# Substitutions in a minibinder against a resolvase/invertase-type recombinase domain

Target, a resolvase/invertase-type recombinase catalytic domain-containing protein from Eubacteriales: MKNSIKQQGNRVWIYCRVDCLDDMALKFQQEQMAEYARKQGWEVIGITAEQESGLDFNRKGLKEIMEAVKAERVDIVLAKSVCRIGRDVYKTMECVEWMNRYGVKLISADNGEVDFKPANDIIGFMMTV

Starting binder, 67 residues: SPLAEAEELARLQVRRYKEKGMELNPSKVDLFALILGHMLNEMVENGEITEEQADAVVDKAVEELLQ

Predicted complex (target, then binder):
Amino acid sequence: MKNSIKQQGNRVWIYCRVDCLDDMALKFQQEQMAEYARKQGWEVIGITAEQESGLDFNRKGLKEIMEAVKAERVDIVLAKSVCRIGRDVYKTMECVEWMNRYGVKLISADNGEVDFKPANDIIGFMMTV
Amino acid sequence: SPLAEAEELARLQVRRYKEKGMELNPSKVDLFALILGHMLNEMVENGEITEEQADAVVDKAVEELLQ
Repeated sequence: MKNSIKQQGNRVWIYCRVDCLDDMALKFQQEQMAEYARKQGWEVIGITAEQESGLDFNRKGLKEIMEAVKAERVDIVLAKSVCRIGRDVYKTMECVEWMNRYGVKLISADNGEVDFKPANDIIGFMMTV
Repeated sequence: SPLAEAEELARLQVRRYKEKGMELNPSKVDLFALILGHMLNEMVENGEITEEQADAVVDKAVEELLQ
């Protein structure tokens, strides 16, 4: 009998980033995140891996994720750590908040779930390309 | 030193946040602290600073943010 209610929204997009040319570190990051998602029973629907500065929030990989979020194709963005999203706290906060408004949560394999739900205030959409 | 680098990183993040002129509320302060803590945790895992040092840096940054 299948009487368990499975949690909706286990479609994951993996995001990996390194600041400099380090193909081995980037590939290792991808492998770690794929294994993490597999262990959780999540469906990996996309993987973005790039060698870009964490201070550049116009980078191509973030744009790819934003498109997936807007299209409602993803429920979870998975990264090794929050710093993979960016190295600017404010802009990273806005990215997380924006994802949460679409019902998408950021999960850090190293640090756990990163959630943000503002009460009534909208800072505005800061994830511009 | 690594600790000095962590402290400078935290001060930079507070300064950048304040320059944006964004409203603060408890949820935003909590998220700021969480994200900053995660940034410093990479240094803890690399053995560059201790968890206690990282916690202290975050605490001080939150105090500065609220000034």

The binder meets the target with its first two helices and the loop between them. The site centres on the helical target residues V89, Y90 and M93, flanked by V82, V114 and F116. Around it, target R84, D88 and E97 form salt bridges with binder E42, R16 and K28, respectively.

All structures and binding effects here are computational predictions, with no experimental measurements behind them. Each variant is made from, and compared with, the best design so far, called the template.

## E to A at position 45

Binder E45, on helix 2, has no steady contact with the target. With alanine in its place, predicted binding holds, and the template is unchanged. A45 makes no steady contact either, so the glutamate seems dispensable. Binder L34 loses its contact with target V114 at no evident cost.

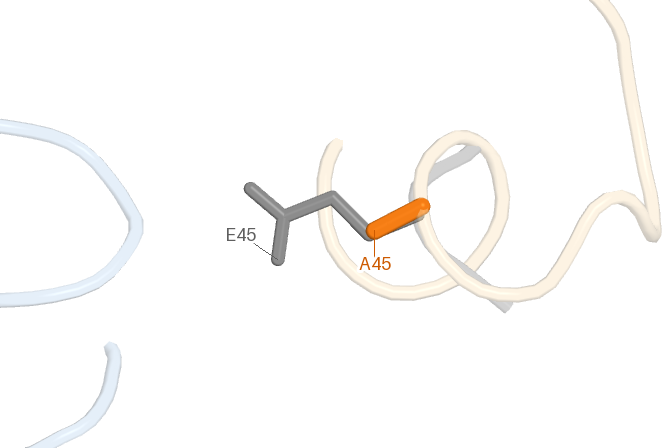
E to A at position 45, with the old binder laid onto the new pose and no target residue near enough to draw; close-ups show the old side chain in gray, the new in orange and target residues in blue. The close-ups each come from a single predicted structure, whose polar contacts are dashed; the description keeps to bonds found in a majority of the models.

## M to I at position 39

Binder M39, on helix 2, lies against target C83, R87, D88 and V89. Isoleucine here gives a predicted affinity that is conserved, and the template stays. The pose shifts, I39 retains only target R87, and binder F32 and L34 each lose a contact. A new salt bridge from binder E42 to target R87 may offset the lost packing.

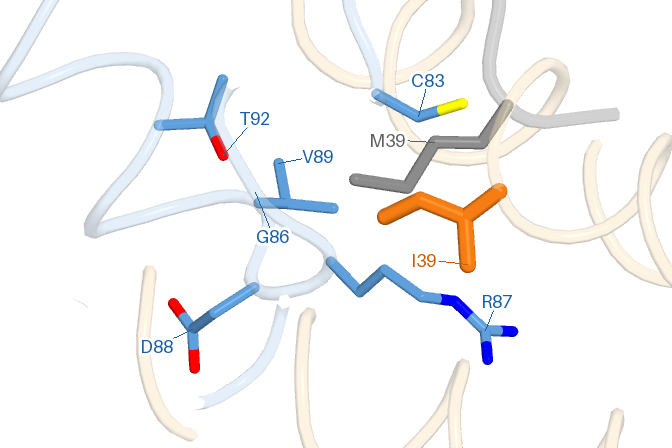
M to I at position 39, with target C83, R87, D88 and V89.

## L to T at position 31 and H to F at position 38

On binder helix 2, L31 touches target M93 and F116, while H38 touches target V82 and N111. The modelled interface with both substitutions is likely equal to that of the template, so neither is kept. T31 and F38 reach the same partners as before, which may explain the tolerance, although nearby contacts rearrange. Their separate effects are unknown.

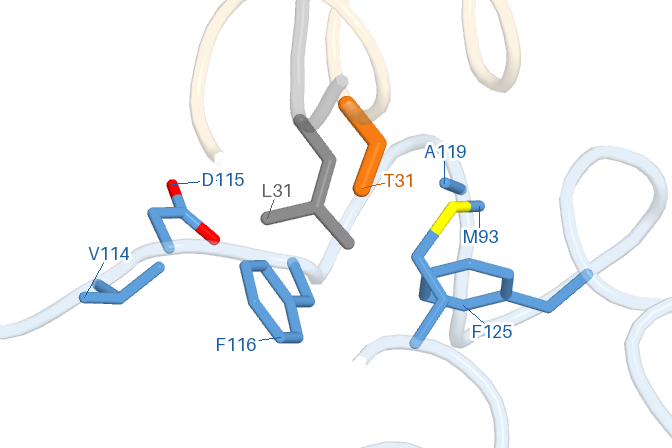
L to T at position 31, with target M93, V114 and F116.

## K to R at position 28

Binder K28, early in helix 2, rests on target M93 and F116 and forms a salt bridge with target E97. Arginine appears to improve predicted binding, and this variant becomes the template. R28 keeps all three interactions and also packs against E97. Its broad, flat guanidinium group probably covers the acidic residue better while its stem stays on the hydrophobic surface.

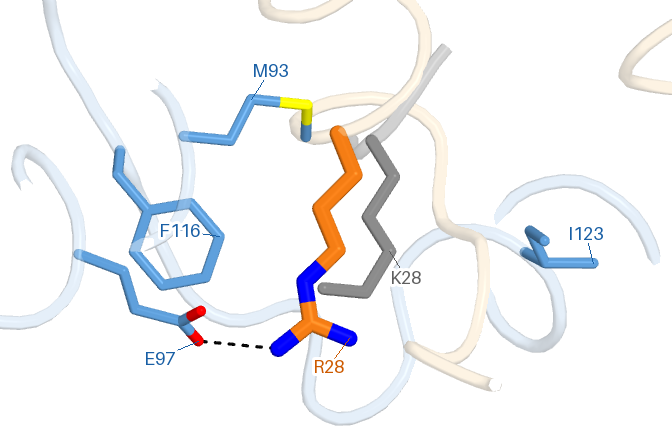
K to R at position 28, with target M93, E97 and F116.

## A to V at position 54

Binder A54 sits on helix 3 and has no steady target contact. Predicted binding with valine is improved, and V54 joins R28 in the template. V54 is also out of contact, so the interface does not explain the gain. An effect on packing within the binder is possible.

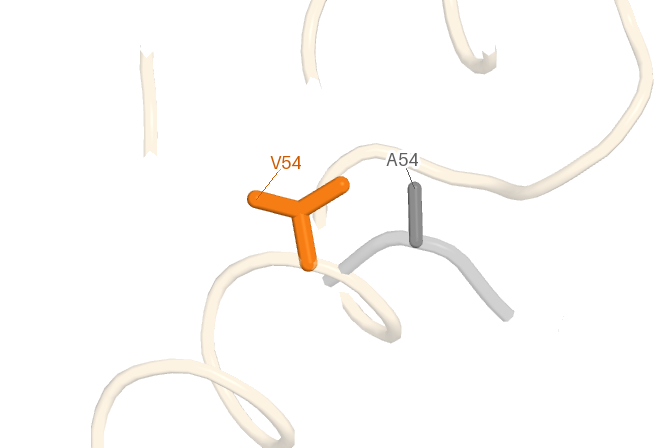
A to V at position 54, with no target residue near enough to draw.

## Y to W at position 17

Binder Y17, on helix 1, packs against target Y90 and M93. With tryptophan, predicted binding worsens sharply, and the substitution is dropped. W17 keeps M93 but loses Y90, the pose shifts, and binder L31, F32 and L36 each lose a hydrophobic contact. The larger ring probably cannot fit without displacing its neighbours on helix 2.

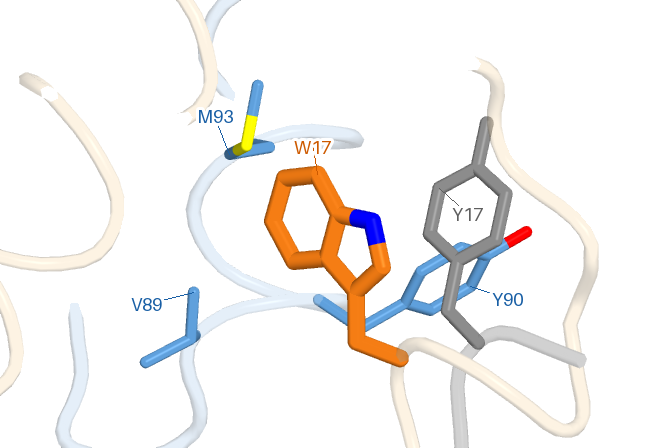
Y to W at position 17, with target V89, Y90 and M93.

## G to K at position 37

Binder G37, on helix 2, makes no steady target contact. Lysine gives an essentially unchanged predicted affinity and is not carried forward. K37 finds no partner, suggesting that it points clear of the site, and binder I35 loses target V82 without apparent penalty.

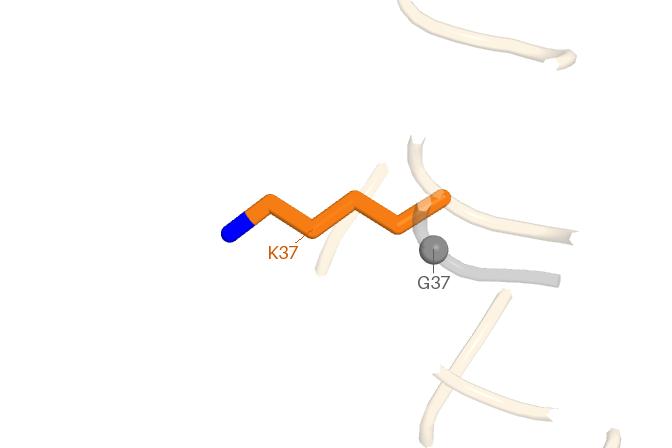
G to K at position 37, with no target residue near enough to draw.

## L to W at position 31

In the current template, binder L31 nestles among target M93, V96 and F116. The modelled interface with tryptophan is likely far worse, and leucine stays. W31 lies against target V114, D115 and F116 and hydrogen bonds to the D115 backbone. The pose shifts, taking binder F32 and I35 off target M93 and bringing binder E42 near the like-charged target D19. The ring seems too bulky for the space, and its new contacts do not replace the central packing.

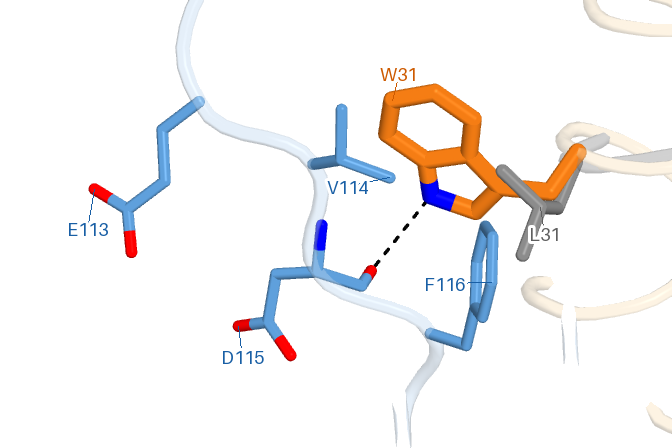
L to W at position 31, with the old binder laid onto the new pose and target V114, D115 and F116 drawn.

## M to K at position 22

Binder M22, in the loop after helix 1, touches target Y90. Lysine appears to have no effect on predicted binding, so the template stands. K22 keeps Y90 and adds a salt bridge to target E94. An exposed ion pair may earn little, since both charges already interact well with water.

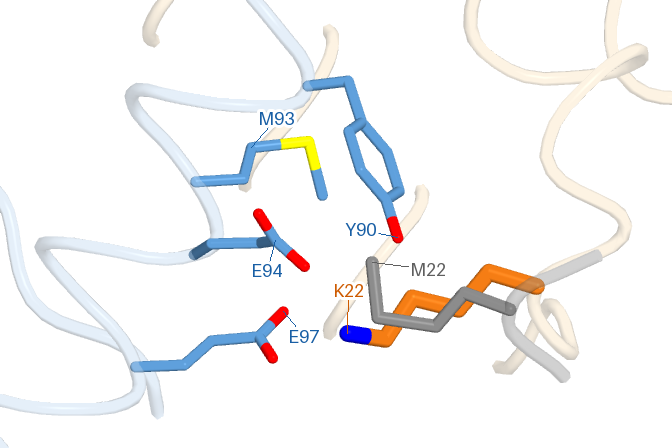
M to K at position 22, with target Y90 and E94.

## P to Y at position 26 and H to K at position 38

On binder helix 2, P26 touches target F125 and H38 touches target V82. Predicted binding under the pair is severely impaired, and both are discarded. In a shifted pose, Y26 meets target N111, and K38 meets target V89 and M127. Losing a proline at the helix start or putting a charge beside V82 could be responsible; this variant cannot separate them.

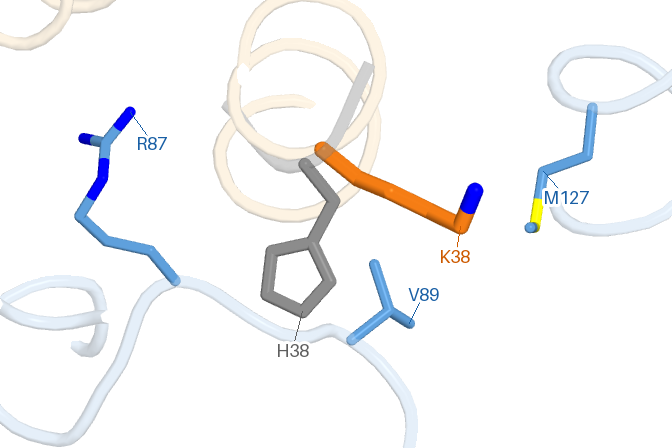
H to K at position 38, with the old binder laid onto the new pose and target R87, V89 and M127 drawn.

## I to R at position 35 and M to W at position 39

Binder I35, midway along helix 2, contacts target V82, V89, T92 and M93. One turn on, M39 contacts target C83, R87 and V89. With both replaced, predicted binding worsens greatly, and the template stays. The binder adopts a different pose, with R35 hydrogen bonding to the backbone of target M126 and V129, and W39 resting on V129. The original site probably cannot accommodate the added charge and bulk together.

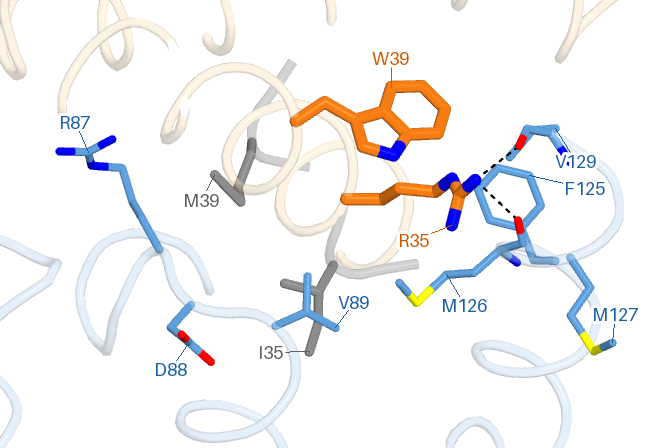
I to R at position 35 and M to W at position 39, with target V89, M126 and V129.

## N to K at position 25 and E to Q at position 52

Neither binder N25, in the loop before helix 2, nor E52, on helix 3, has a steady target contact. Introduced together, the substitutions give a predicted affinity that is improved, and both enter the template.

K25 packs against target D121, and binder S27 gains two hydrogen bonds to D121, one through its backbone. Q52 remains out of contact, and binder I35 loses target V82. Both substitutions make the binder less negative, which may suit this acidic edge. The new contacts cluster near K25, but neither substitution is tested alone.

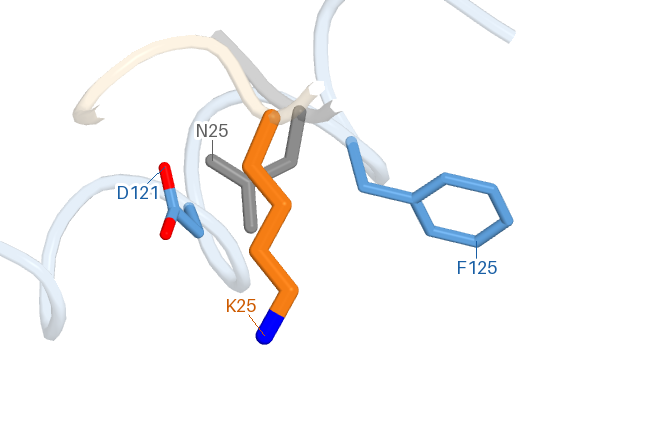
N to K at position 25, with target D121 and F125.

## I to V at position 35

Binder I35 now packs against target V89, T92 and M93. The modelled interface with valine is likely much worse, so isoleucine is retained. V35 still touches V89 and T92 but falls short of M93. Removing a single methyl group probably leaves a gap in the centre of the interface.

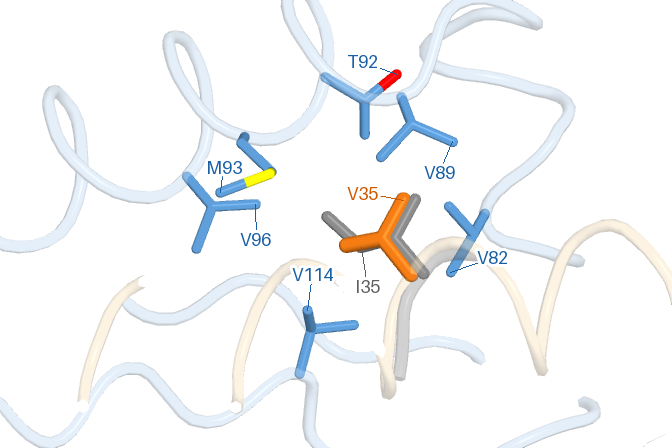
I to V at position 35, with target V89, T92 and M93.

## I to R at position 35

Here arginine alone replaces binder I35 and its contacts with target V89, T92 and M93. It appears to impair predicted binding severely and is not kept. The pose is different, with R35 against target M126. A long, charged side chain is probably incompatible with this largely nonpolar spot, and it disrupts the model even without W39.

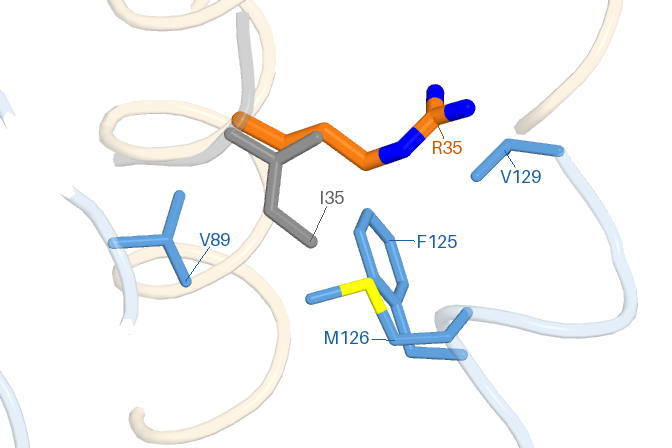
I to R at position 35, with the old binder laid onto the new pose and target V89, F125, M126 and V129 drawn.

## Q to F at position 13 and M to Y at position 39

Binder Q13, on helix 1, touches target V89 and hydrogen bonds to its backbone, while binder M39 touches target C83, R87 and V89. Predicted binding with the two aromatic residues is heavily impaired, and neither is adopted. In a different pose, F13 lies on target M126 and V129, and Y39 hydrogen bonds to the target M127 backbone. Phenylalanine cannot supply glutamine's hydrogen bond, and either ring might crowd V89, so the cause is unresolved.

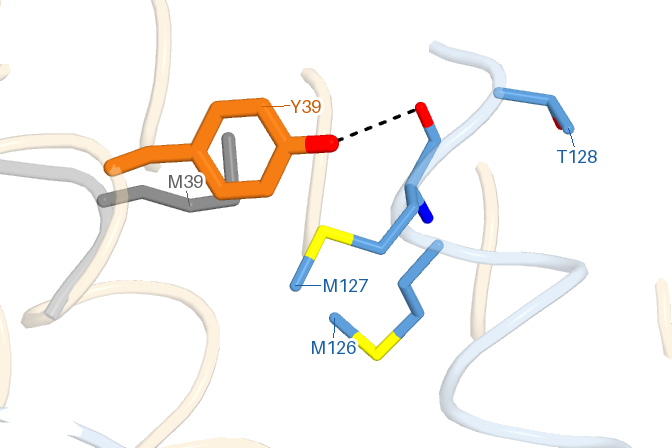
M to Y at position 39, with the old binder laid onto the new pose and target M126, M127 and T128 drawn.

## L to A at position 31

Binder L31 contacts target M93, V96 and F116. With alanine, predicted binding worsens substantially, and leucine remains. A31 no longer reaches V96. Binder Y17 also loses target Y90, and binder S27 loses target F116 and its backbone hydrogen bond to target D121. Taken with the tryptophan result and the tolerance of threonine alongside F38 in an earlier template, this suggests a need for intermediate size.

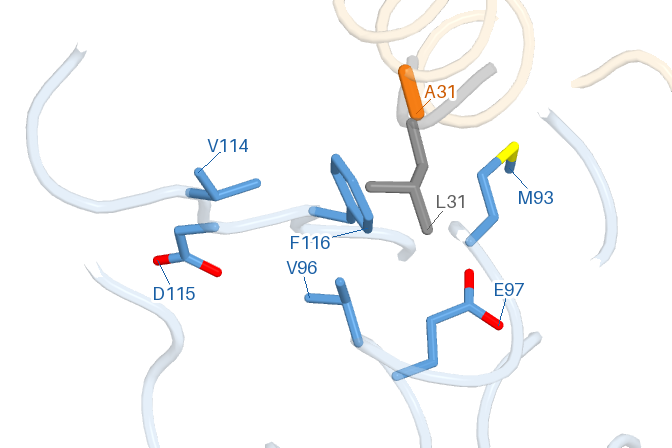
L to A at position 31, with target M93, V96 and F116.

## S to Q at position 27

Binder S27, near the start of helix 2, touches target F116 and makes two hydrogen bonds to target D121. Glutamine gives a predicted affinity that is badly compromised, and the template is unchanged. Q27 keeps F116 but loses both hydrogen bonds. The short serine probably lets its hydroxyl and backbone engage the aspartate together, which the longer side chain cannot do.

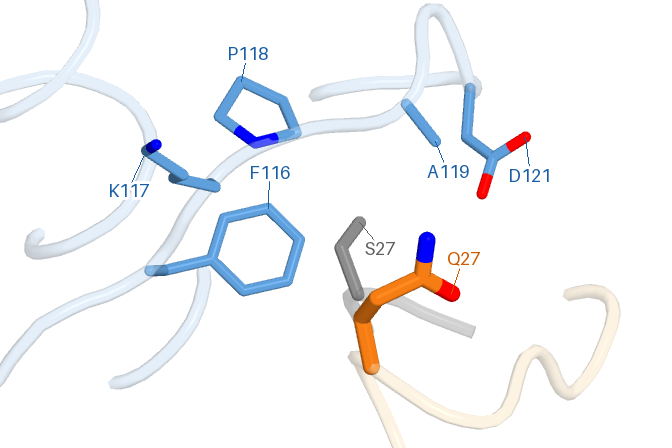
S to Q at position 27, with target F116 and D121.

## I to L at position 35

Leucine has the same atoms as binder I35, which sits against target V89, T92 and M93, but branches one carbon farther out. The modelled interface is likely far worse than the template's, and isoleucine stays. The pose is different: L35 keeps V89 but trades T92 and M93 for target I122, I123, M126 and M127. Together with valine and arginine, this suggests that shape matters here as well as hydrophobicity.

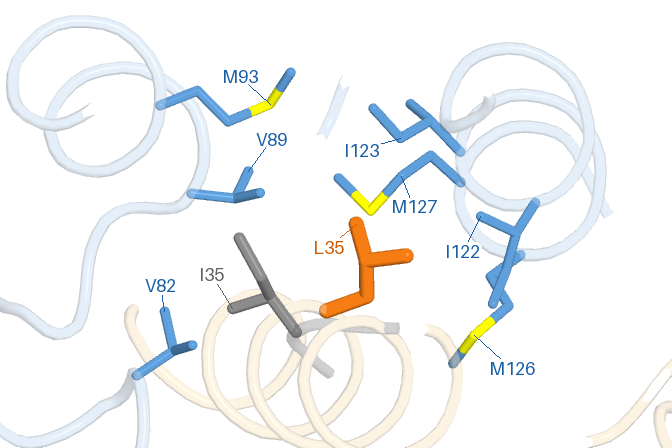
I to L at position 35, with target V89, M93, I122, I123, M126 and M127.

## The resulting design

Sequence of the best design: SPLAEAEELARLQVRRYKEKGMELKPSRVDLFALILGHMLNEMVENGEITEQQVDAVVDKAVEELLQ

It carries N to K at position 25, K to R at position 28, E to Q at position 52 and A to V at position 54. Its predicted binding is far better than that of the starting binder, and its interface is modelled with confidence.

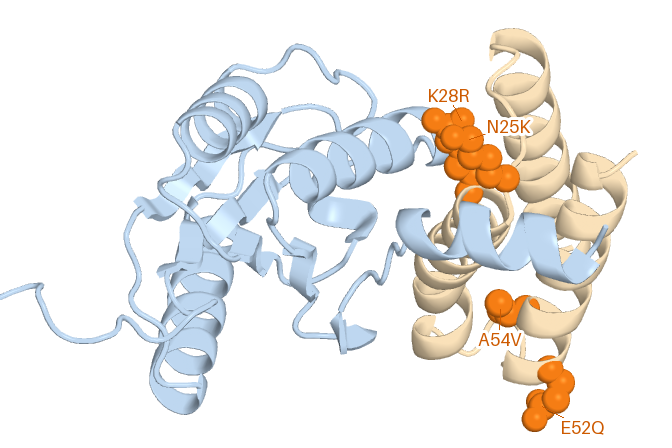
The whole final complex, with the target in pale blue, the binder in pale orange and side chains that differ from the start as orange spheres.

## What this target wants from a binder

The predictions favor a closely fitted hydrophobic centre over target V89, Y90, M93, V96 and F116. On the binder, that means isoleucine at 35, a medium-sized residue such as leucine at 31, and tyrosine rather than tryptophan at 17. Binder F32, L34 and L36 complete this packing but are not varied. Position 39 accepts methionine or isoleucine.

At the rim, the predictions favor arginine at binder position 28 against target E97, and serine at 27, with lysine at 25 nearby, against target D121. The final model also retains the hydrogen bond from binder Q13 to the target V89 backbone and the salt bridges from binder R16 and E42 to target D88 and R84. Away from the interface, V54 is favored for unclear reasons, and Q52 is supported only in combination with K25.

The changes to avoid, by these predictions, are charge or altered shape at binder position 35, a very small or very large residue at 31, added bulk at 17, and a longer side chain at 27. Aromatic residues at 39 are suspect, though they appear only with other substitutions. An extra salt bridge or hydrogen bond does not by itself improve predicted binding, especially when the central packing is lost.